Researcher: The target is a DJ-1/PfpI family protein from Escherichia coli.

Target sequence: MKKIAILITDDISVFHLSVPLAIFADIIPDHSLFNVVLCSVQGKTIKTSHGMHITPEYDLSVLRTADMVIVPFWPSPDIVPEPQLTEALREAAQHNATIVSLCLGAYALAYSGLLEALLNKSNFC

Starting binder: GFRQVWRNDDDDEVTITSDDDVVIIEIQRGGQRIIAIFLLPYFRRYVLDDNTIVIDDGRSDNVLVIRRDDNGDFRIVVAPADEVFN

A model of the two together, with the target as the first chain:
Amino acid sequence: MKKIAILITDDISVFHLSVPLAIFADIIPDHSLFNVVLCSVQGKTIKTSHGMHITPEYDLSVLRTADMVIVPFWPSPDIVPEPQLTEALREAAQHNATIVSLCLGAYALAYSGLLEALLNKSNFC
Amino acid sequence: GFRQVWRNDDDDEVTITSDDDVVIIEIQRGGQRIIAIFLLPYFRRYVLDDNTIVIDDGRSDNVLVIRRDDNGDFRIVVAPADEVFN
């Protein structure tokens, strides 16, 4: 069984949350395949863009055991993630979780340094 | 569509797949797999040159720059729009 952790943040739309939930929790009906969980920074309740409040079961520590981490949303490319979030995302990648972003979620990955590859040995000291 | 694949001798790989509706960037390096997906109706893609693509939401001060530099390194970074589009 694969653990799929979805990071939720303030101002997330229900649409962006619904896509990974639909794919991994609803459309693929074999419940032995995926365990889908929600997390937020410090496990805090988030407020969606349309005023719903969602309290996830987990804080960022669940990312350490996830097989896949999904970042479906980020409020703005002008907002830098808290260090505890960027550190948690980098650690999940180091533990071989697949890290997936949707749409604006890519900015959280970019600020974490996850969206780069050094394709030759041009790293200088 | 458009597909570009960059590899090194260590099995690191970057794949950029794009059509009129989506850009998918997949990075595999050091056992890590990172995937970023952009729906182009909600973003604009600008091809500035052979090594530089910009993804812009059309309303923010910063944009996402996808670049292969002179050393062949691949980076996706957030940069100020006015520095990119000057």
């Amino acid at each position: 069984m694969k653990k799929i952790a979805i990071l939720i943040t303030d101002d997330i739309s229900v649409f962006h949350l619904s896509v990974p939930l639909a794919i991994f929790a609803d459309i693929i009906p074999d419940h032995s395949l995926f365990n889908v969980v929600l997390c937020s920074v410090q496990g805090k309740t988030i407020k969606t863009s349309h005023g719903m409040h969602i309290t996830p079961e987990y804080d960022l520590s669940v990312l350490r055991t996830a097989d896949m981490v999904i970042v479906p949303f980020w409020p703005s490319p002008d907002i830098v993630p808290e260090p505890q979030l960027t550190e948690a995302l980098r650690e999940a990648a180091q533990h071989n979780a697949t890290i997936v972003s949707l749409c604006l979620g890519a900015y959280a990955l970019a600020y974490s340094g996850l969206l780069e590859a050094l394709l030759n040995k041009s790293n200088f000291c | 569509g458009f597909r570009q694949v960059w590899r090194n001798d260590d099995d690191d790989e970057v794949t950029i797949t794009s059509d009129d509706d989506v850009v998918i960037i997949e990075i595999q390096r050091g056992g890590q797999r990172i995937i970023a997906i952009f729906l182009l109706p909600y973003f604009r893609r600008y091809v500035l040159d052979d090594n530089t693509i910009v993804i812009d939401d059309g309303r923010s001060d910063n944009v996402l720059v996808i670049r292969r530099d002179d050393n062949g390194d691949f980076r996706i970074v957030v940069a100020p729009a006015d520095e990119v589009f000057n």

All structures and binding effects here are computed, not measured, and may be mistaken.

The first design pairs A36K with I37R. Binder A36 grazes target S101, A106 and L115, while I37 packs against target L102 and makes backbone hydrogen bonds to S101 and C103. Would you expect these mutations to destabilise the complex?

Modeller: Yes, it is likely much less stable, and no reliable binding pose emerges. Long, charged side chains may suit this largely nonpolar patch poorly, though either mutation could be responsible.

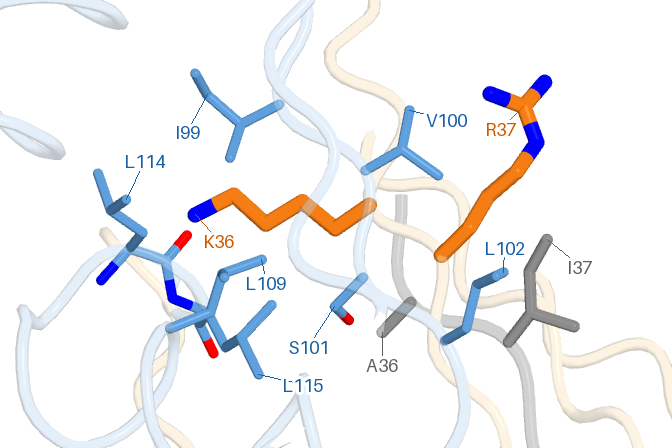
A36K and I37R laid onto the starting pose near target S101, L102 and L115, with old side chains gray, new ones orange and target residues blue. Throughout, dashed lines are the polar contacts of just the one model drawn; the text counts only contacts that most of the models share.

Researcher: Binder D73 rests against target L118. Does the D73S variant retain less affinity than the running best?

Modeller: No, predicted affinity is about the same, so the starting design stays. Serine only brushes target A117, L119 and N120, and binder R75 loses its salt bridge to target E116. Neither original contact seems essential.

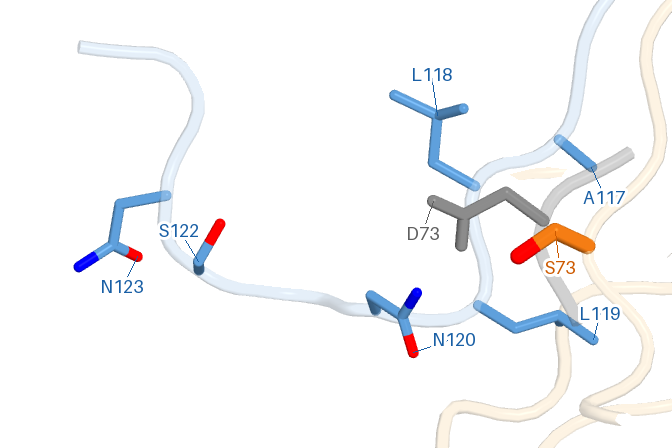
D73S with target A117, L118, L119 and N120.

Researcher: Binder I34 packs against target I99 and L114, and L64 against target Y107. Is binding impaired by I34L with L64I?

Modeller: Yes, severely, in the prediction. I64 still meets Y107, but L34 loses I99, the binder shifts, and its R29 loses hydrogen bonds to the target backbone. Both swaps preserve size and hydrophobicity, so branching probably matters at one or both sites.

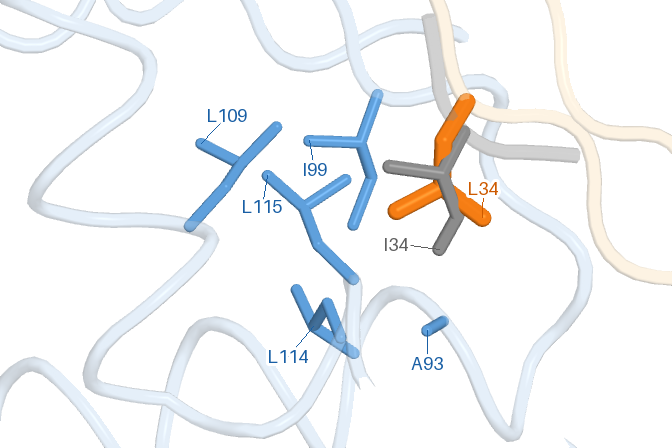
I34L with target I99, L114 and L115.

Researcher: Binder N71 skims target N120, and F74 meets target A117 through packing and a backbone hydrogen bond. Which way does binding move with N71R and F74Y?

Modeller: Neither way appreciably, by the prediction, so both are left behind. R71 still skims N120, while Y74 keeps the backbone bond and packs against target L119 instead. This edge appears tolerant.

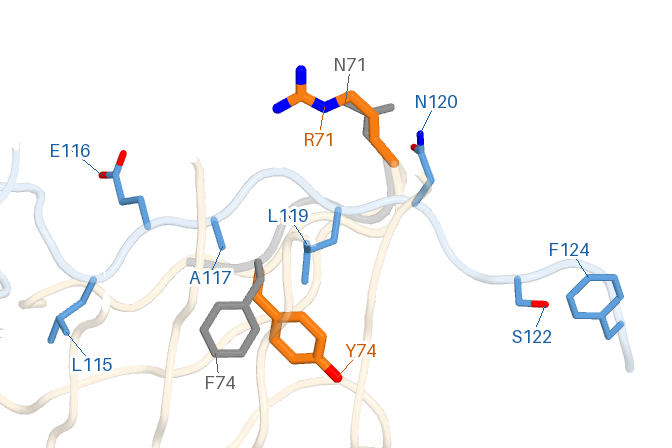
N71R and F74Y with target A117, L119 and N120.

Researcher: Binder R33 lies against target T98 and pairs backbones with I99, and I37 covers target L102. Would you expect R33K with I37K to destabilise the complex?

Modeller: Yes, it is likely destabilised. Both lysines keep those contacts, although binder I27 loses target E116. As with arginine, a charge at 37 may be a poor partner for L102, but neither design isolates it.

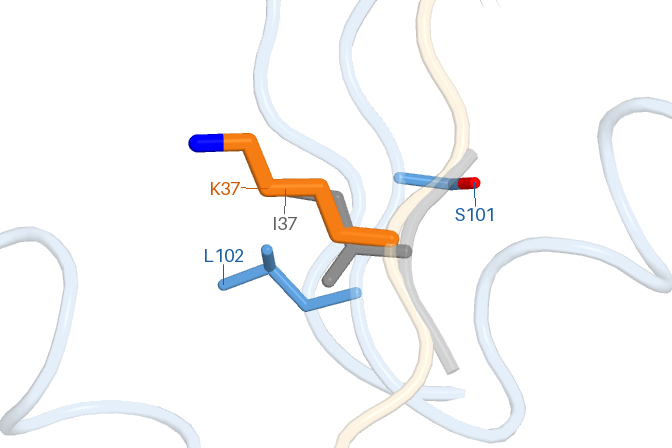
I37K with target S101 and L102.

Researcher: Binder A36 has only glancing contacts, while N62 packs against target P77 and hydrogen-bonds to D78. Does a variant with A36L and N62R retain less affinity?

Modeller: No, it is predicted to hold more, and becomes the running best. L36 reaches target L115, R62 keeps P77 and forms a salt bridge with D78, and the pose shifts, bringing binder L39 onto target F15. Added nonpolar bulk and charge pairing could each contribute.

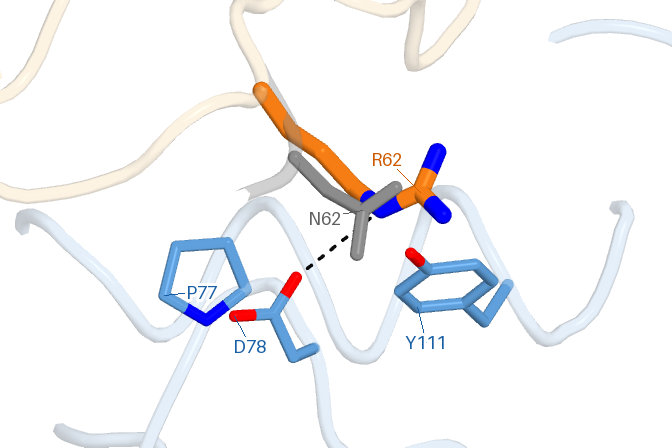
N62R with target P77, D78 and Y111.

Researcher: Binder D57, in a loop, now sits against target L104. Is binding impaired by D57P?

Modeller: Not at all; predicted binding is enhanced, and the mutation is kept. Proline packs against target P77, binder S60 gains a hydrogen bond to target D78, and R62 a backbone bond to target Y107. Proline may steady the loop while removing a charge from nonpolar surroundings.

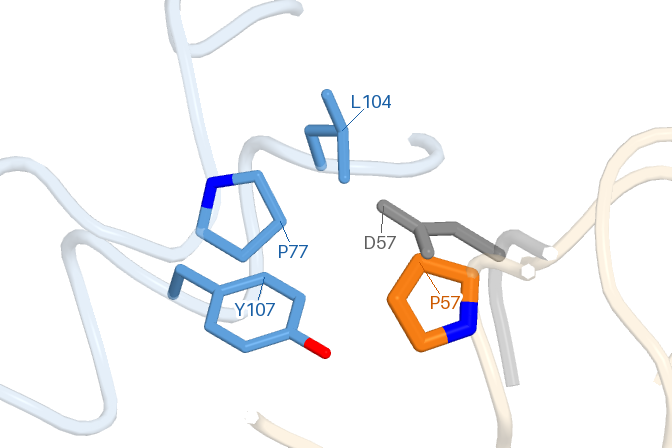
D57P with target P77, L104 and Y107.

Researcher: Binder R33 contacts target T98 and I99, while P41 has no lasting target contact. In which direction do R33T and P41R move binding?

Modeller: Upward in the prediction, and both join the running best. T33 keeps the same partners and R41 finds none, so contacts don't explain the gain. Threonine's preference for strands might help, but the credit can't be divided.

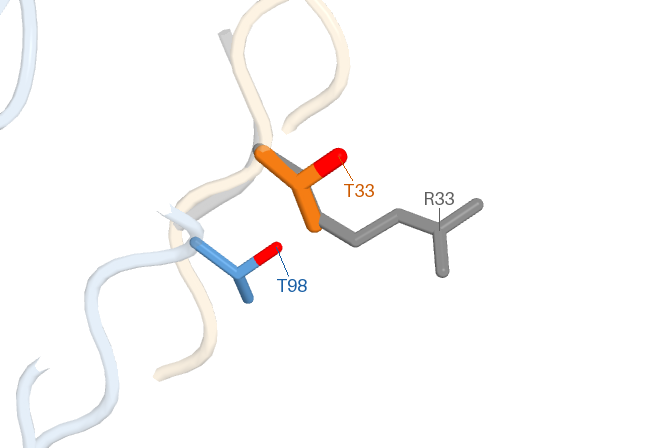
R33T with target T98.

Researcher: Binder D69 makes no consistent target contact, and I76 packs against target A110 and L115. Would you expect D69L with I76V to destabilise the complex?

Modeller: Yes, stability likely falls. L69 stays clear of the target, and the shorter V76 keeps L115 but loses A110. A gap there is plausible, though D69L may also matter.

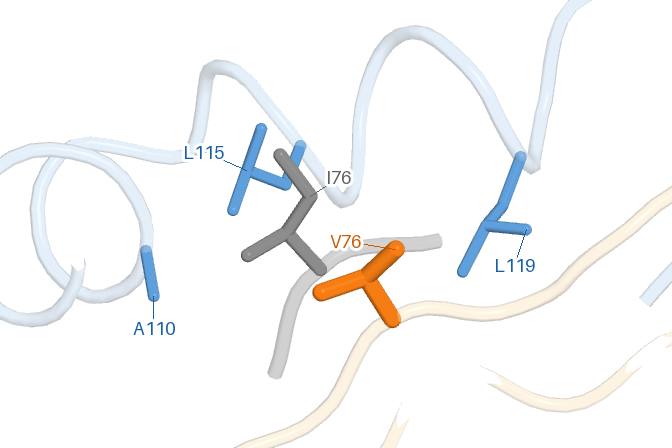
I76V with target A110 and L115.

Researcher: Binder L64 lies against target A106 and Y107. Does the L64K variant retain less affinity than the running best?

Modeller: Yes, far less is predicted. Lysine keeps A106 but loses Y107, and binder V78 loses target Y111. This nonpolar face of the target helix probably accommodates a charge badly.

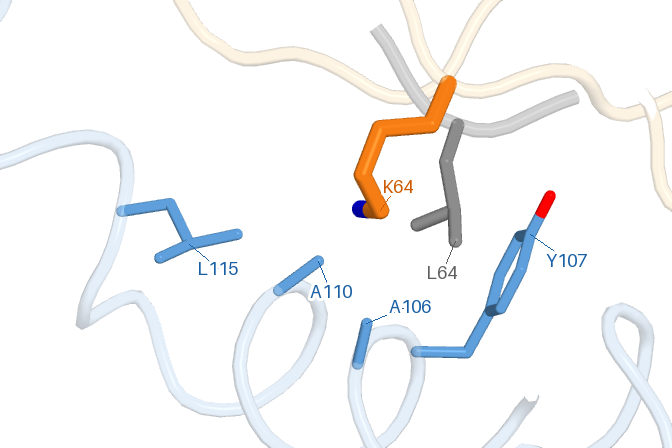
L64K with target A106, Y107 and A110.

Researcher: In the running best, binder L36 lightly touches target S101, A106 and L109. Is binding impaired by reverting it with L36A?

Modeller: Yes, predicted binding is impaired, so leucine stays. Alanine no longer reaches L109, and binder I34 loses target L115. This isolates a benefit of leucine, perhaps from filling space and supporting neighbouring contacts.

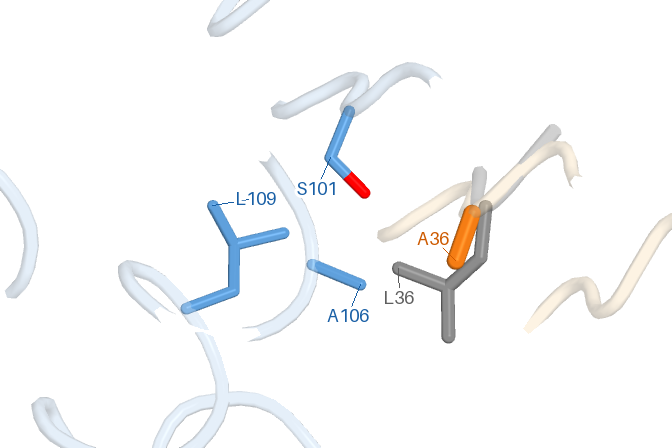
L36A with target S101, A106 and L109.

Researcher: Binder F38 packs against target C103 and A106. Which way does F38S move binding?

Modeller: Sharply downward, according to the prediction. Serine merely grazes C103. Binder L36 gains packing with A106, but apparently cannot replace the ring's broad nonpolar surface.

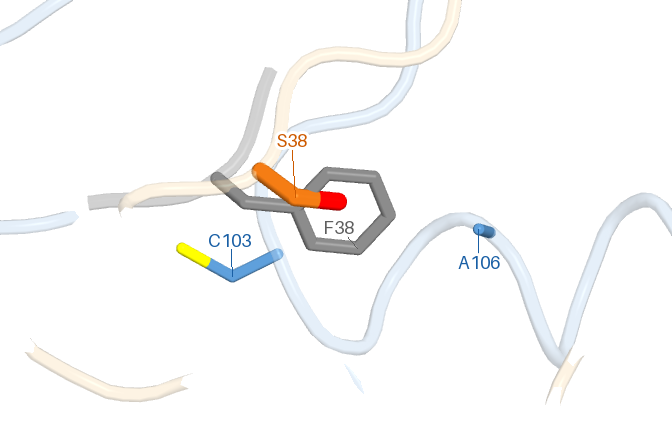
F38S with target C103 and A106.

Researcher: Would you expect L64E, replacing the binder leucine against target A106 and Y107, to destabilise the complex?

Modeller: Yes, the predicted loss is large. Glutamate only brushes those residues and target A110 and L115, and binder V78 again loses target Y111. Both charges fare badly, as did isoleucine alongside I34L, suggesting a need for leucine's hydrophobicity and possibly its shape.

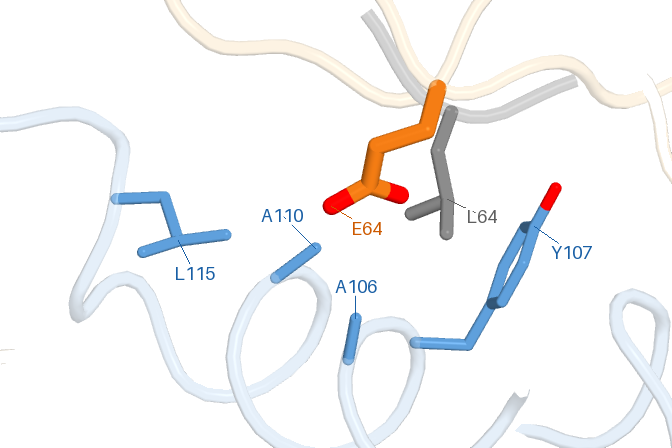
L64E with target A106, Y107, A110 and L115.

Researcher: Binder F43 rests on target C103 and L104. Does the F43W variant retain less affinity?

Modeller: Yes, its predicted affinity is much lower. Tryptophan keeps both contacts and adds target Y107, but binder V78 loses target Y111. The larger ring may crowd Y107 and disturb packing along that helix.

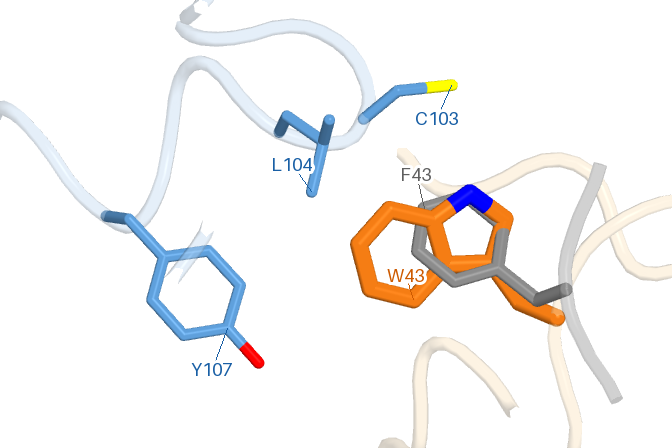
F43W with target C103, L104 and Y107.

Researcher: Neither binder Q4 nor A79 touches the target steadily. Is binding impaired by Q4R with A79R?

Modeller: Yes, it is predicted to weaken. Neither arginine makes a steady contact either, so the interface offers no explanation.

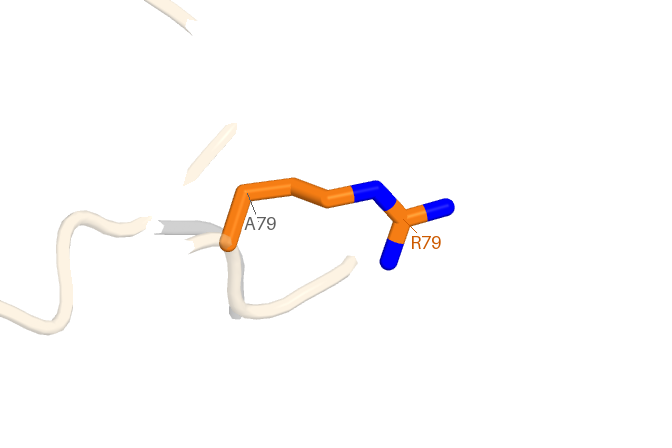
A79R, with no target residue near enough to draw.

Researcher: Binder R59 grazes target L104, while S60 packs against target P77 and hydrogen-bonds to D78. In which direction do R59L and S60L move binding?

Modeller: Steeply downward in the prediction. L59 takes up P77, binder P57 trades that residue for target L104 and Y107, and L60 meets D78 without a hydrogen bond. Placing leucine against a carboxylate and rearranging the loop could both be costly.

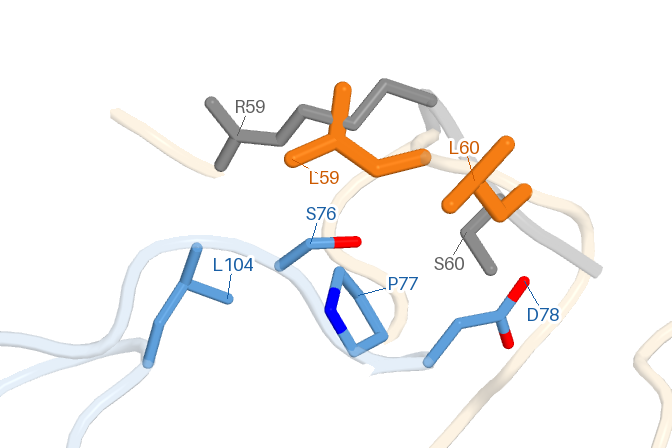
R59L and S60L with target P77, D78 and L104.

Researcher: Binder R75 now just skims target L115, E116 and L119. Would you expect R75E to destabilise the complex?

Modeller: No, stability likely stays about the same, and arginine remains. Glutamate only brushes L115. Tolerating a charge reversal suggests little reliance on pairing with E116.

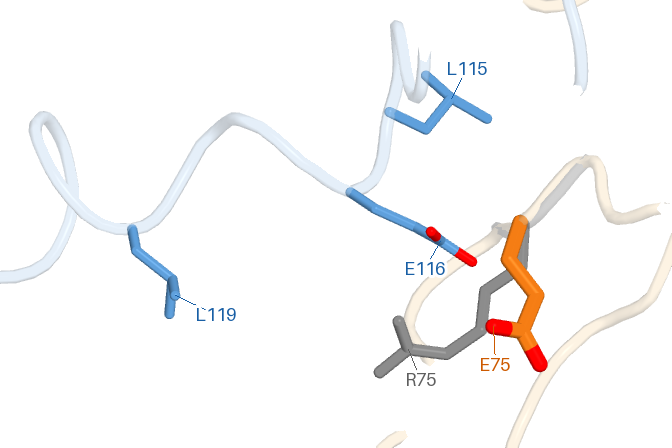
R75E with target L115, E116 and L119.

Researcher: Binder R29 packs against target L115 and L118 and hydrogen-bonds to L115's backbone, while D73 grazes target L119. Does a variant with R29Y and D73F retain less affinity?

Modeller: No, about the same is predicted, so neither is adopted. Y29 keeps the packing without the hydrogen bond, F73 settles against L119, and binder Q32 gains a hydrogen bond to target N96. Gains and losses may cancel.

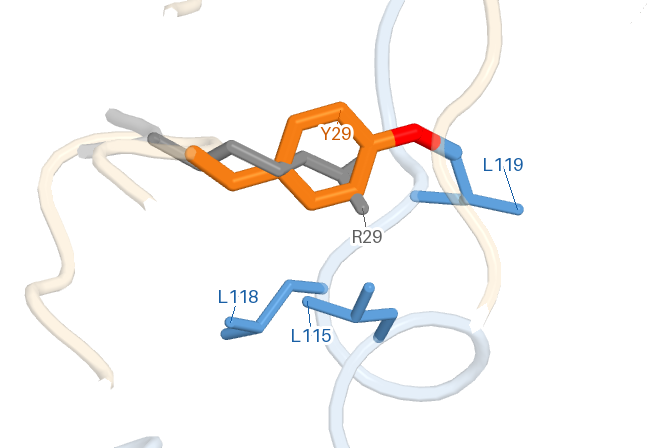
R29Y with target L115, L118 and L119.

Researcher: Which design is best overall, and what does this target want?

Modeller: The best carries R33T, A36L, P41R, D57P and N62R. It is predicted to bind far better than the start, with a confidently modelled interface.

Final binder: GFRQVWRNDDDDEVTITSDDDVVIIEIQRGGQTIILIFLLRYFRRYVLDDNTIVIDPGRSDRVLVIRRDDNGDFRIVVAPADEVFN

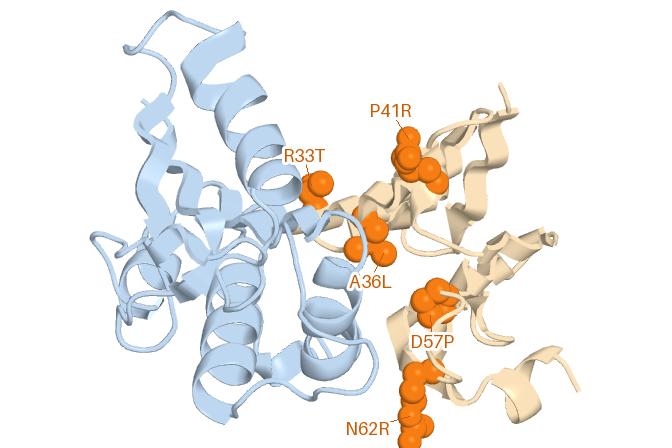
The final complex, with the target pale blue, the binder pale orange and side chains changed from the start as orange spheres.

The predictions favor a binder strand whose T33, I35 and I37 pair backbones with target I99, S101 and C103, surrounded by well-fitted nonpolar side chains. Single mutations support leucine at binder 36 and 64 and phenylalanine at 38 and 43, covering the target surface from C103 to Y107. Paired mutations suggest keeping isoleucine at 34, 37 and 76.

Near target P77 and D78, they favor proline at binder 57 and, less certainly, a hydrogen-bonding serine at 60 and arginine at 62. Binder positions 71 and 73 to 75 look tolerant. The changes to avoid are charges in the nonpolar centre, smaller side chains that leave gaps, and extra bulk at 43.